Client: The target is acylphosphatase from Changpingibacter yushuensis.

Target sequence: MNEHNLAVEVRISGIVQGVGFRYWAWSVANELGVHGWVRNDPDGDVLAHLEGPEPAIATMIKRLHNGPRFARVTQVETVEGTFRGLRDFSMQ

Starting minibinder: MDEEKRLHMELFLSDIADDYLNNPKLFKELKKAVDSGELSEEEIGLEEQSESARDQIDLDDEGVEEFKKMAIETIKYRVKKKSQ

Consultant: All structures and binding effects here are computed predictions, not experimental measurements.

Client: What does E4R/D55E do to the binder?

Consultant: E4, in helix 1, has no stable contact with the target, while D55, in helix 3, forms a salt bridge with target R69. The variant is predicted to be neutral, so the parent sequence stays. R4 finds no steady partner, and E55 lies against R69 and keeps the bridge, suggesting that either acid can serve.

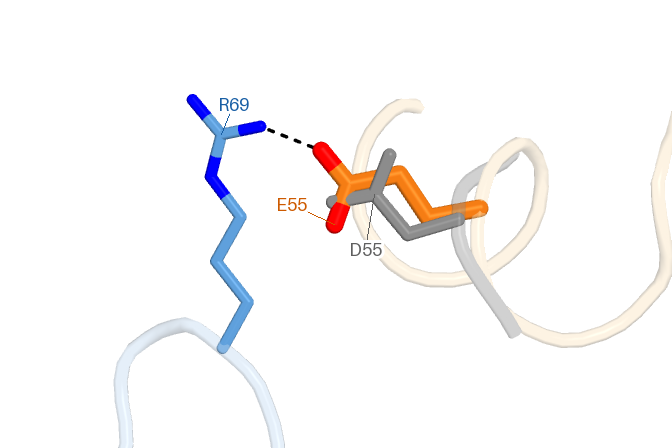
D55E beside target R69, with the old side chain gray, the new one orange and the target blue. Dashes in these pictures mark polar contacts in a single prediction; the text follows the consensus of the predictions, so the two can differ.

Client: What about Q49N/D55E?

Consultant: Besides changing that acid, it shortens Q49 in helix 3, which hydrogen-bonds to the backbone of target G18. Computed binding goes up, and this becomes the parent sequence. N49 keeps the bond, while E55 only grazes target R69. Binder D15 gains a hydrogen bond to the target F21 backbone but loses packing on target Y23, and binder I16 reaches target G18. Contacts at the mutated positions don't explain the gain.

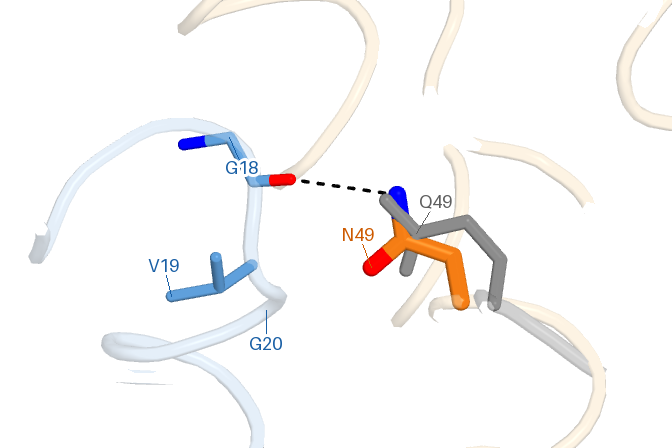
Q49N with target G18, V19 and G20.

Client: And F12M/E51I?

Consultant: F12, in helix 1, rests on target G20 and Y23, and E51, in helix 3, on target F70. The pair is expected to enhance affinity and is carried forward. M12 touches only Y23, while I51 covers both R69 and F70. Binder Y20 now meets target G18, although I16 loses its packing and N49 its hydrogen bond. Isoleucine plausibly suits the F70 ring better than a charged group does, but neither mutation is tested alone.

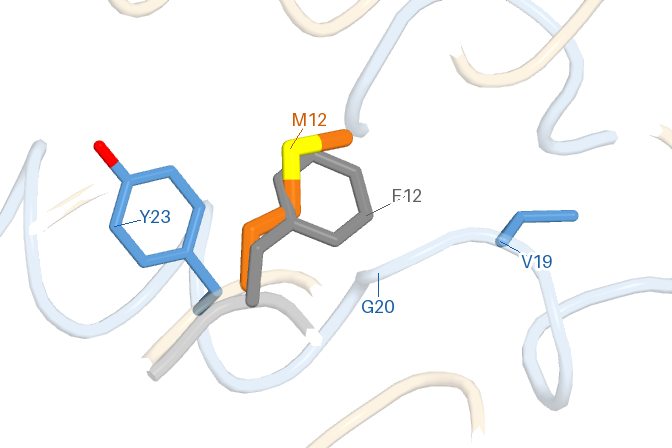
F12M with target V19, G20 and Y23.

Client: How does Q56I fare?

Consultant: Q56, in helix 3, lies against target Y23 and W24. The mutation is predicted to be strongly deleterious, and the parent sequence stands. No reliable binding arrangement emerges. A rigid, branched side chain may fit these rings less well than a flexible glutamine with a polar tip.

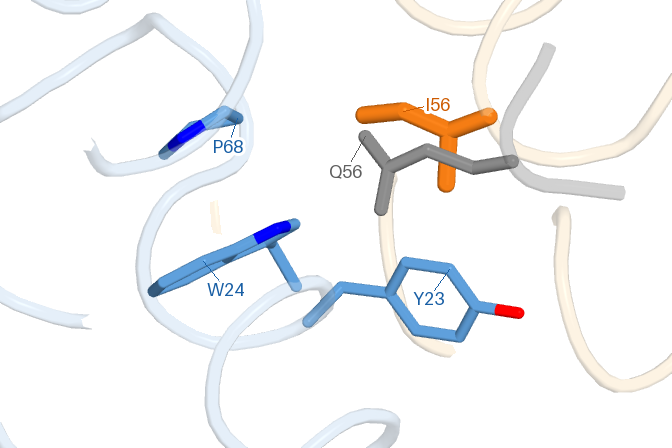
Q56I with target Y23, W24 and P68.

Client: What happens with D19S?

Consultant: D19, in helix 1, touches target Q17 and G18, hydrogen-bonds to the G18 backbone and N40, and forms a salt bridge with R22. Computed binding rises with serine, giving a new parent sequence. S19 gives up the bridge and the packing on G18 but keeps the hydrogen bonds, and binder N49 recovers its bond to G18. A small hydroxyl side chain seems to fit this loop better than a carboxylate.

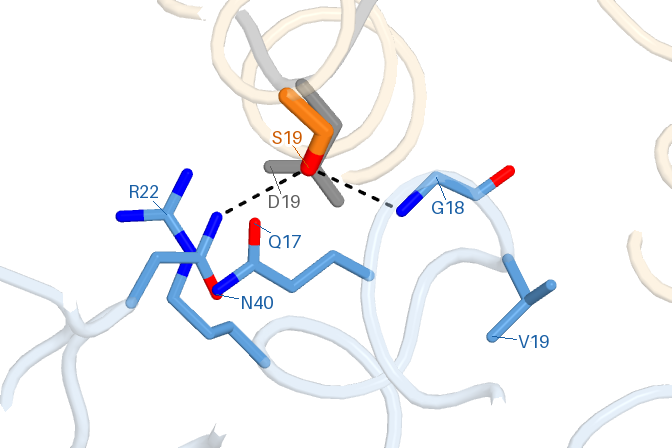
D19S with target Q17, G18, V19, R22 and N40.

Client: What about E55D/Q56K?

Consultant: In the parent sequence, E55 lies along target R69 and pairs with its charge, while Q56 contacts target Y23 and W24. This variant is expected to reduce affinity sharply and is dropped. Its placement on the target is uncertain. Aspartate served at 55 earlier, so I suspect the lysine, which brings positive charge near R69, though the two effects aren't separated.

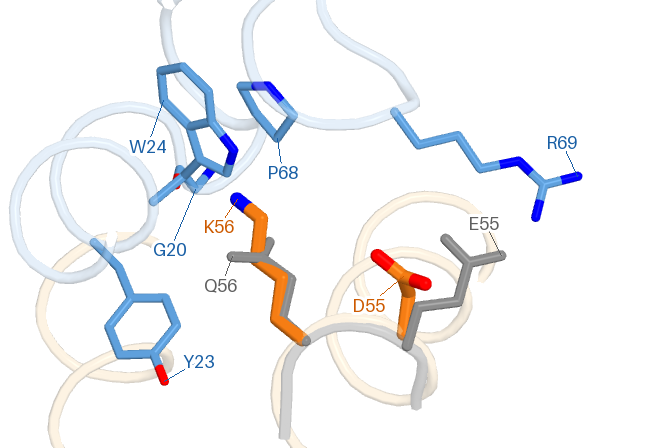
E55D/Q56K overlaid on the parent's pose, with target G20, Y23, W24, P68 and R69.

Client: And H8G/E48N?

Consultant: H8, in helix 1, hydrogen-bonds to target Y23 and sits against Y23 and W26. E48, in helix 3, leans on target F70. Computed binding falls steeply, so neither mutation is kept. There is no trustworthy complex to inspect, but glycine removes the ring and can weaken a helix, and the shorter asparagine may not reach F70.

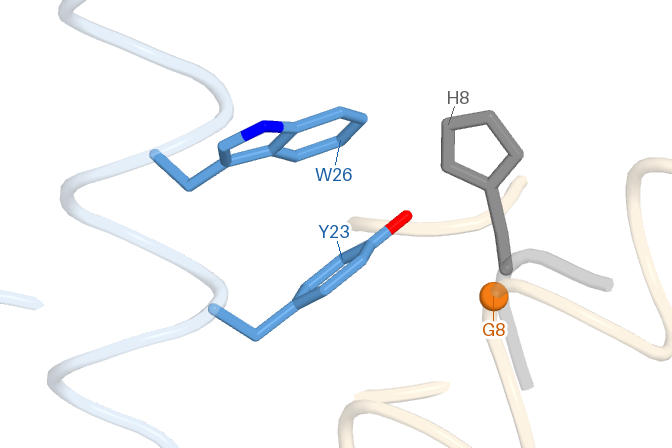
H8G with target Y23 and W26.

Client: What does I16Q do?

Consultant: At this stage I16, in helix 1, only brushes target G18, V19 and G20. The mutation is predicted to be highly deleterious, leaving the parent sequence in place. The binder has no dependable docked position. Despite its light contact, isoleucine may supply a nonpolar shape that fits the loop or supports the binder's own fold.

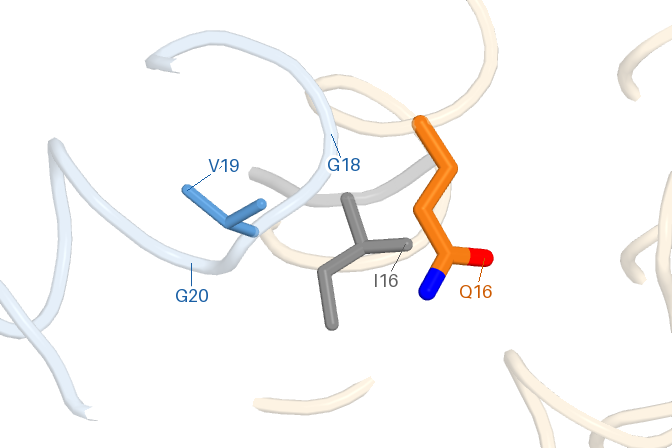
I16Q with target G18, V19 and G20.

Client: How about L11M/D15E?

Consultant: Both are in helix 1. L11 contacts target Y23, W26 and M91. D15 sits against target G20 and R22, forms a salt bridge with R22, and hydrogen-bonds to the backbone of F21, R22 and Y23. Computed binding goes far down, and the variant is discarded. M11 loses M91. E15 keeps the bridge but trades those bonds to the target backbone for bonding to G20, while binder H8 and S19 lose some contact with Y23 and G18, respectively. Glutamate is probably too long to nestle at the start of the target helix, though methionine may share the blame.

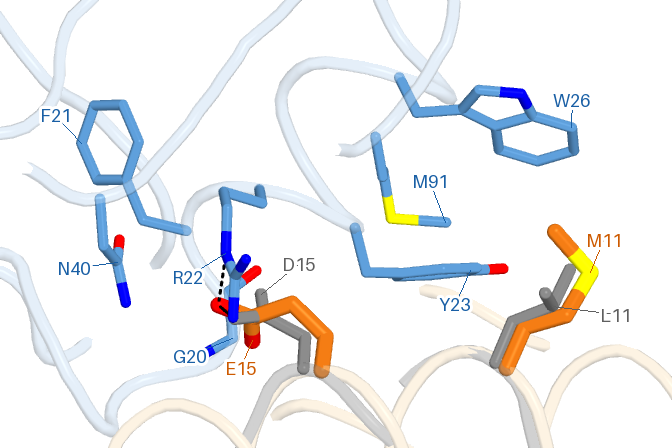
L11M/D15E with target G20, F21, R22, Y23, W26, N40 and M91.

Client: And Y20F/I57F?

Consultant: Y20, in helix 1, touches target G18, and I57, in helix 3, touches target Y23. A large reduction in affinity is expected, so the parent sequence is unchanged. Each phenylalanine keeps its predecessor's partner, and binder I16 gains target G20, but binder Q56 loses target W24. Extra bulk at 57 may displace its neighbor, although these contacts hardly explain so large a drop.

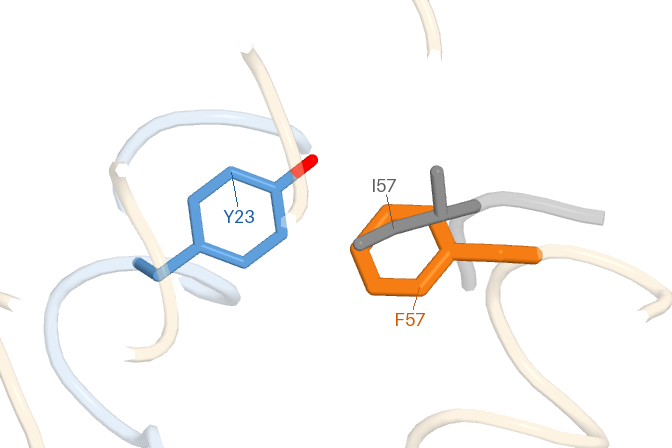
I57F with target Y23.

Client: What about M12Y/L21V?

Consultant: M12 contacts target Y23, while L21, also in helix 1, has no lasting target contact. The pair is predicted to be beneficial and makes the new parent sequence. Y12 spans target G20 and Y23, as the original phenylalanine did, and binder I16 settles against target G18 and V19. A flat ring may cover the exposed glycine well. V21 stays off the interface, but could contribute through the fold.

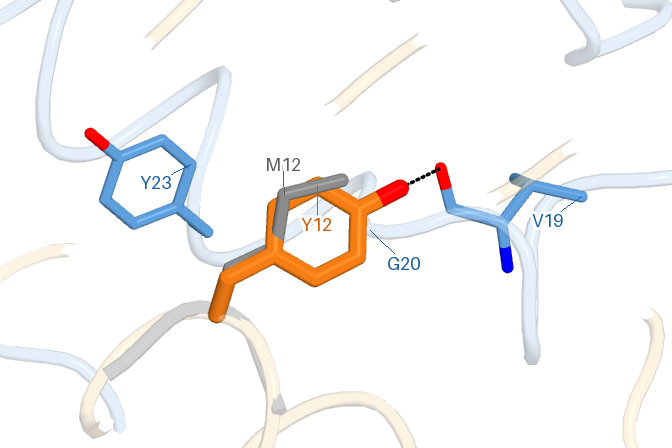
M12Y with target V19, G20 and Y23.

Client: Does D18E change anything?

Consultant: Binder D18, in helix 1, forms a salt bridge with target R22. Computed binding is essentially unchanged, so aspartate stays. E18 makes the same bridge, and the backbone of binder D15 picks up a hydrogen bond to R22. Side-chain length seems to matter little here.

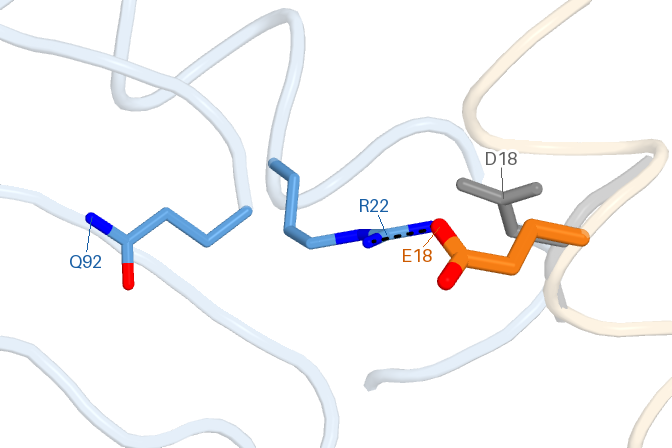
D18E with target R22 and Q92.

Client: And N49Q, restoring the original residue?

Consultant: N49 hydrogen-bonds to the target G18 backbone. The reversal is expected to enhance affinity and joins the parent sequence. Q49 keeps that bond, while binder S19 and the D15 backbone gain hydrogen bonds to target R22. The longer amide may suit the interface as it now stands. The earlier gain with Q49N came alongside D55E and with different neighbors, so it never established that asparagine is preferable.

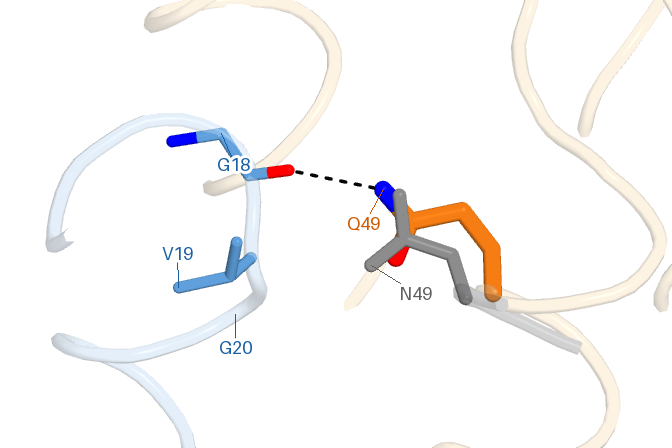
N49Q with target G18, V19 and G20.

Client: How does I16L/E55Y do?

Consultant: I16 now rests on target G18 and V19, and E55 has its salt bridge and packing with target R69. Computed binding drops heavily, and the variant is set aside. The predictions offer no convincing complex. Tyrosine cannot form the bridge, and leucine's different branching may fit the loop poorly. Either could be responsible.

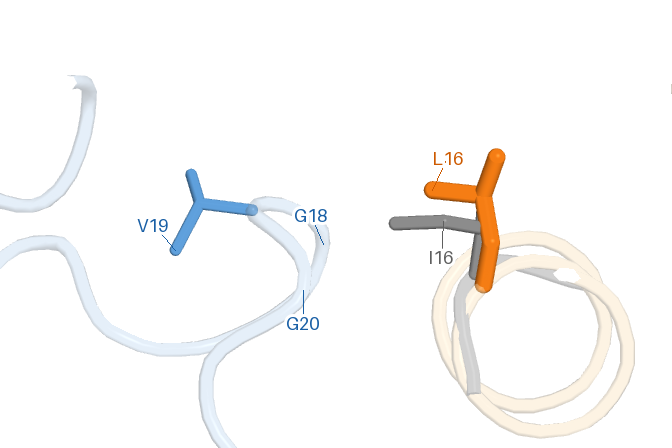
I16L overlaid on the parent's pose, with target G18, V19 and G20.

Client: What about H8L/Y12W?

Consultant: H8 has its hydrogen bond to target Y23 and its contact with Y23 and W26, while Y12 covers target G20 and Y23. Together the mutations are predicted to be severely deleterious and are not adopted. How this variant would dock is unclear. Leucine cannot supply histidine's hydrogen bond, and tryptophan may be too large beside G20.

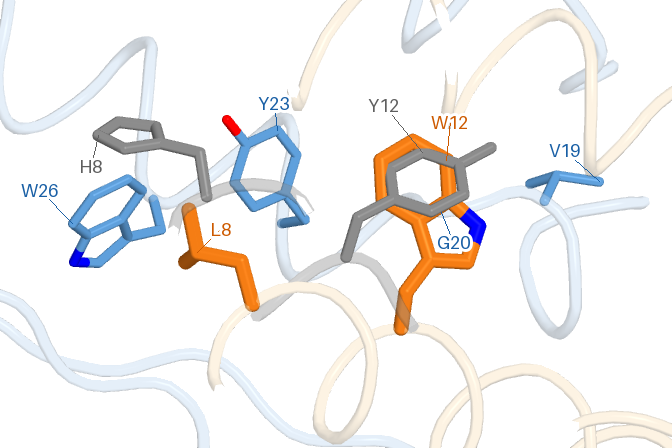
H8L/Y12W with target V19, G20, Y23 and W26.

Client: And Q49S/S52E?

Consultant: Q49 bonds to the target G18 backbone, and S52, also in helix 3, sits against target F70. This is expected to reduce affinity greatly, so the parent sequence holds. With no reliable bound structure, I can only suggest that serine falls short of G18 or that glutamate crowds F70.

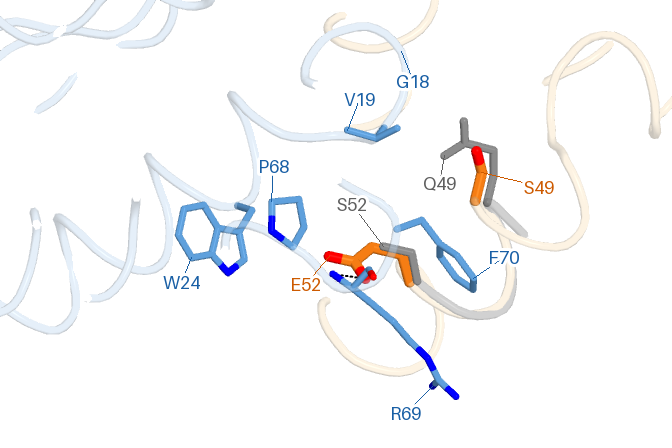
Q49S/S52E with target G18, V19, W24, P68, R69 and F70.

Client: What does H8F/E48Y do?

Consultant: It replaces the histidine that meets target Y23 and W26 and the glutamate on target F70. Computed binding goes down sharply, and both are rejected. Again the binder cannot be placed with confidence. Phenylalanine keeps a ring but loses the hydrogen bond, and tyrosine may be too bulky at 48. Every replacement of H8 comes with another mutation, so its importance remains an inference.

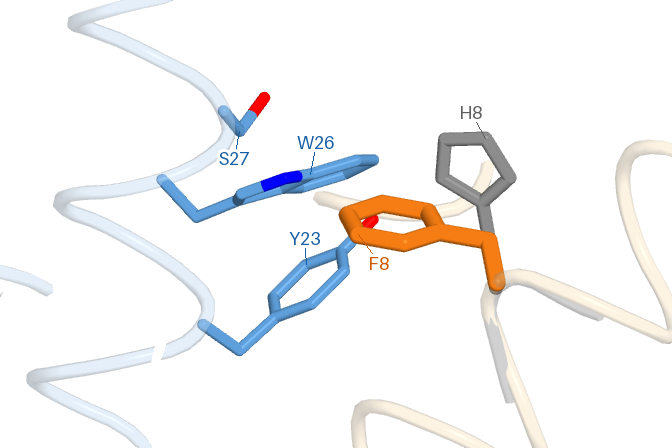
H8F overlaid on the parent's pose, with target Y23, W26 and S27.

Client: Which design comes out best overall?

Consultant: The parent sequence after N49Q, which differs from the start by F12Y/D19S/L21V/E51I/D55E. Its computed binding is far higher, and its interface is predicted with confidence.

Final sequence: MDEEKRLHMELYLSDIADSYVNNPKLFKELKKAVDSGELSEEEIGLEEQSISAREQIDLDDEGVEEFKKMAIETIKYRVKKKSQ

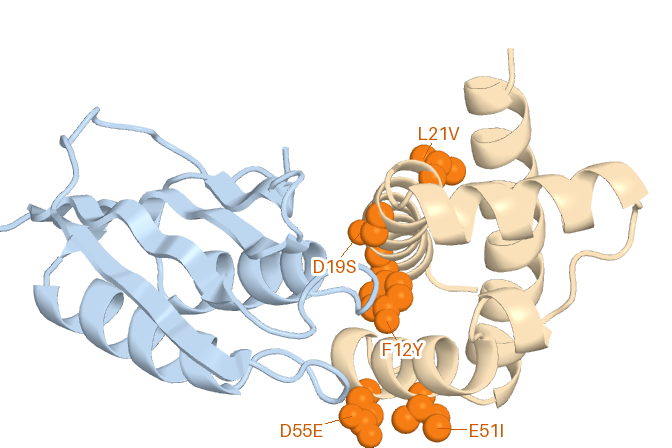
The final complex, with the target pale blue, the binder pale orange and side chains that differ from the start as orange spheres.

Client: So what does this target want from a binder?

Consultant: On helix 1, the predictions favor a short acid at 15, reaching the backbone of target F21 to Y23 and the charge of R22, with either acid at 18 also pairing with R22. Against the target's G18 to G20 loop, they favor isoleucine at 16, a small serine at 19 and, from helix 3, an amide at 49, preferably glutamine in the final setting. Around target Y23, W24 and W26, they favor histidine at 8, leucine at 11, tyrosine at 12, glutamine at 56 and isoleucine at 57. Target R69 and F70 appear suited to an acid at 55, a nonpolar residue at 51, a small one at 52 and glutamate at 48.

The clearest mutations to avoid are Q56I and I16Q. With less certainty, because these changes come in pairs, the predictions also argue against lengthening D15, replacing H8, putting a positive charge at 56, or adding bulk at 48, 52, 55 or 57.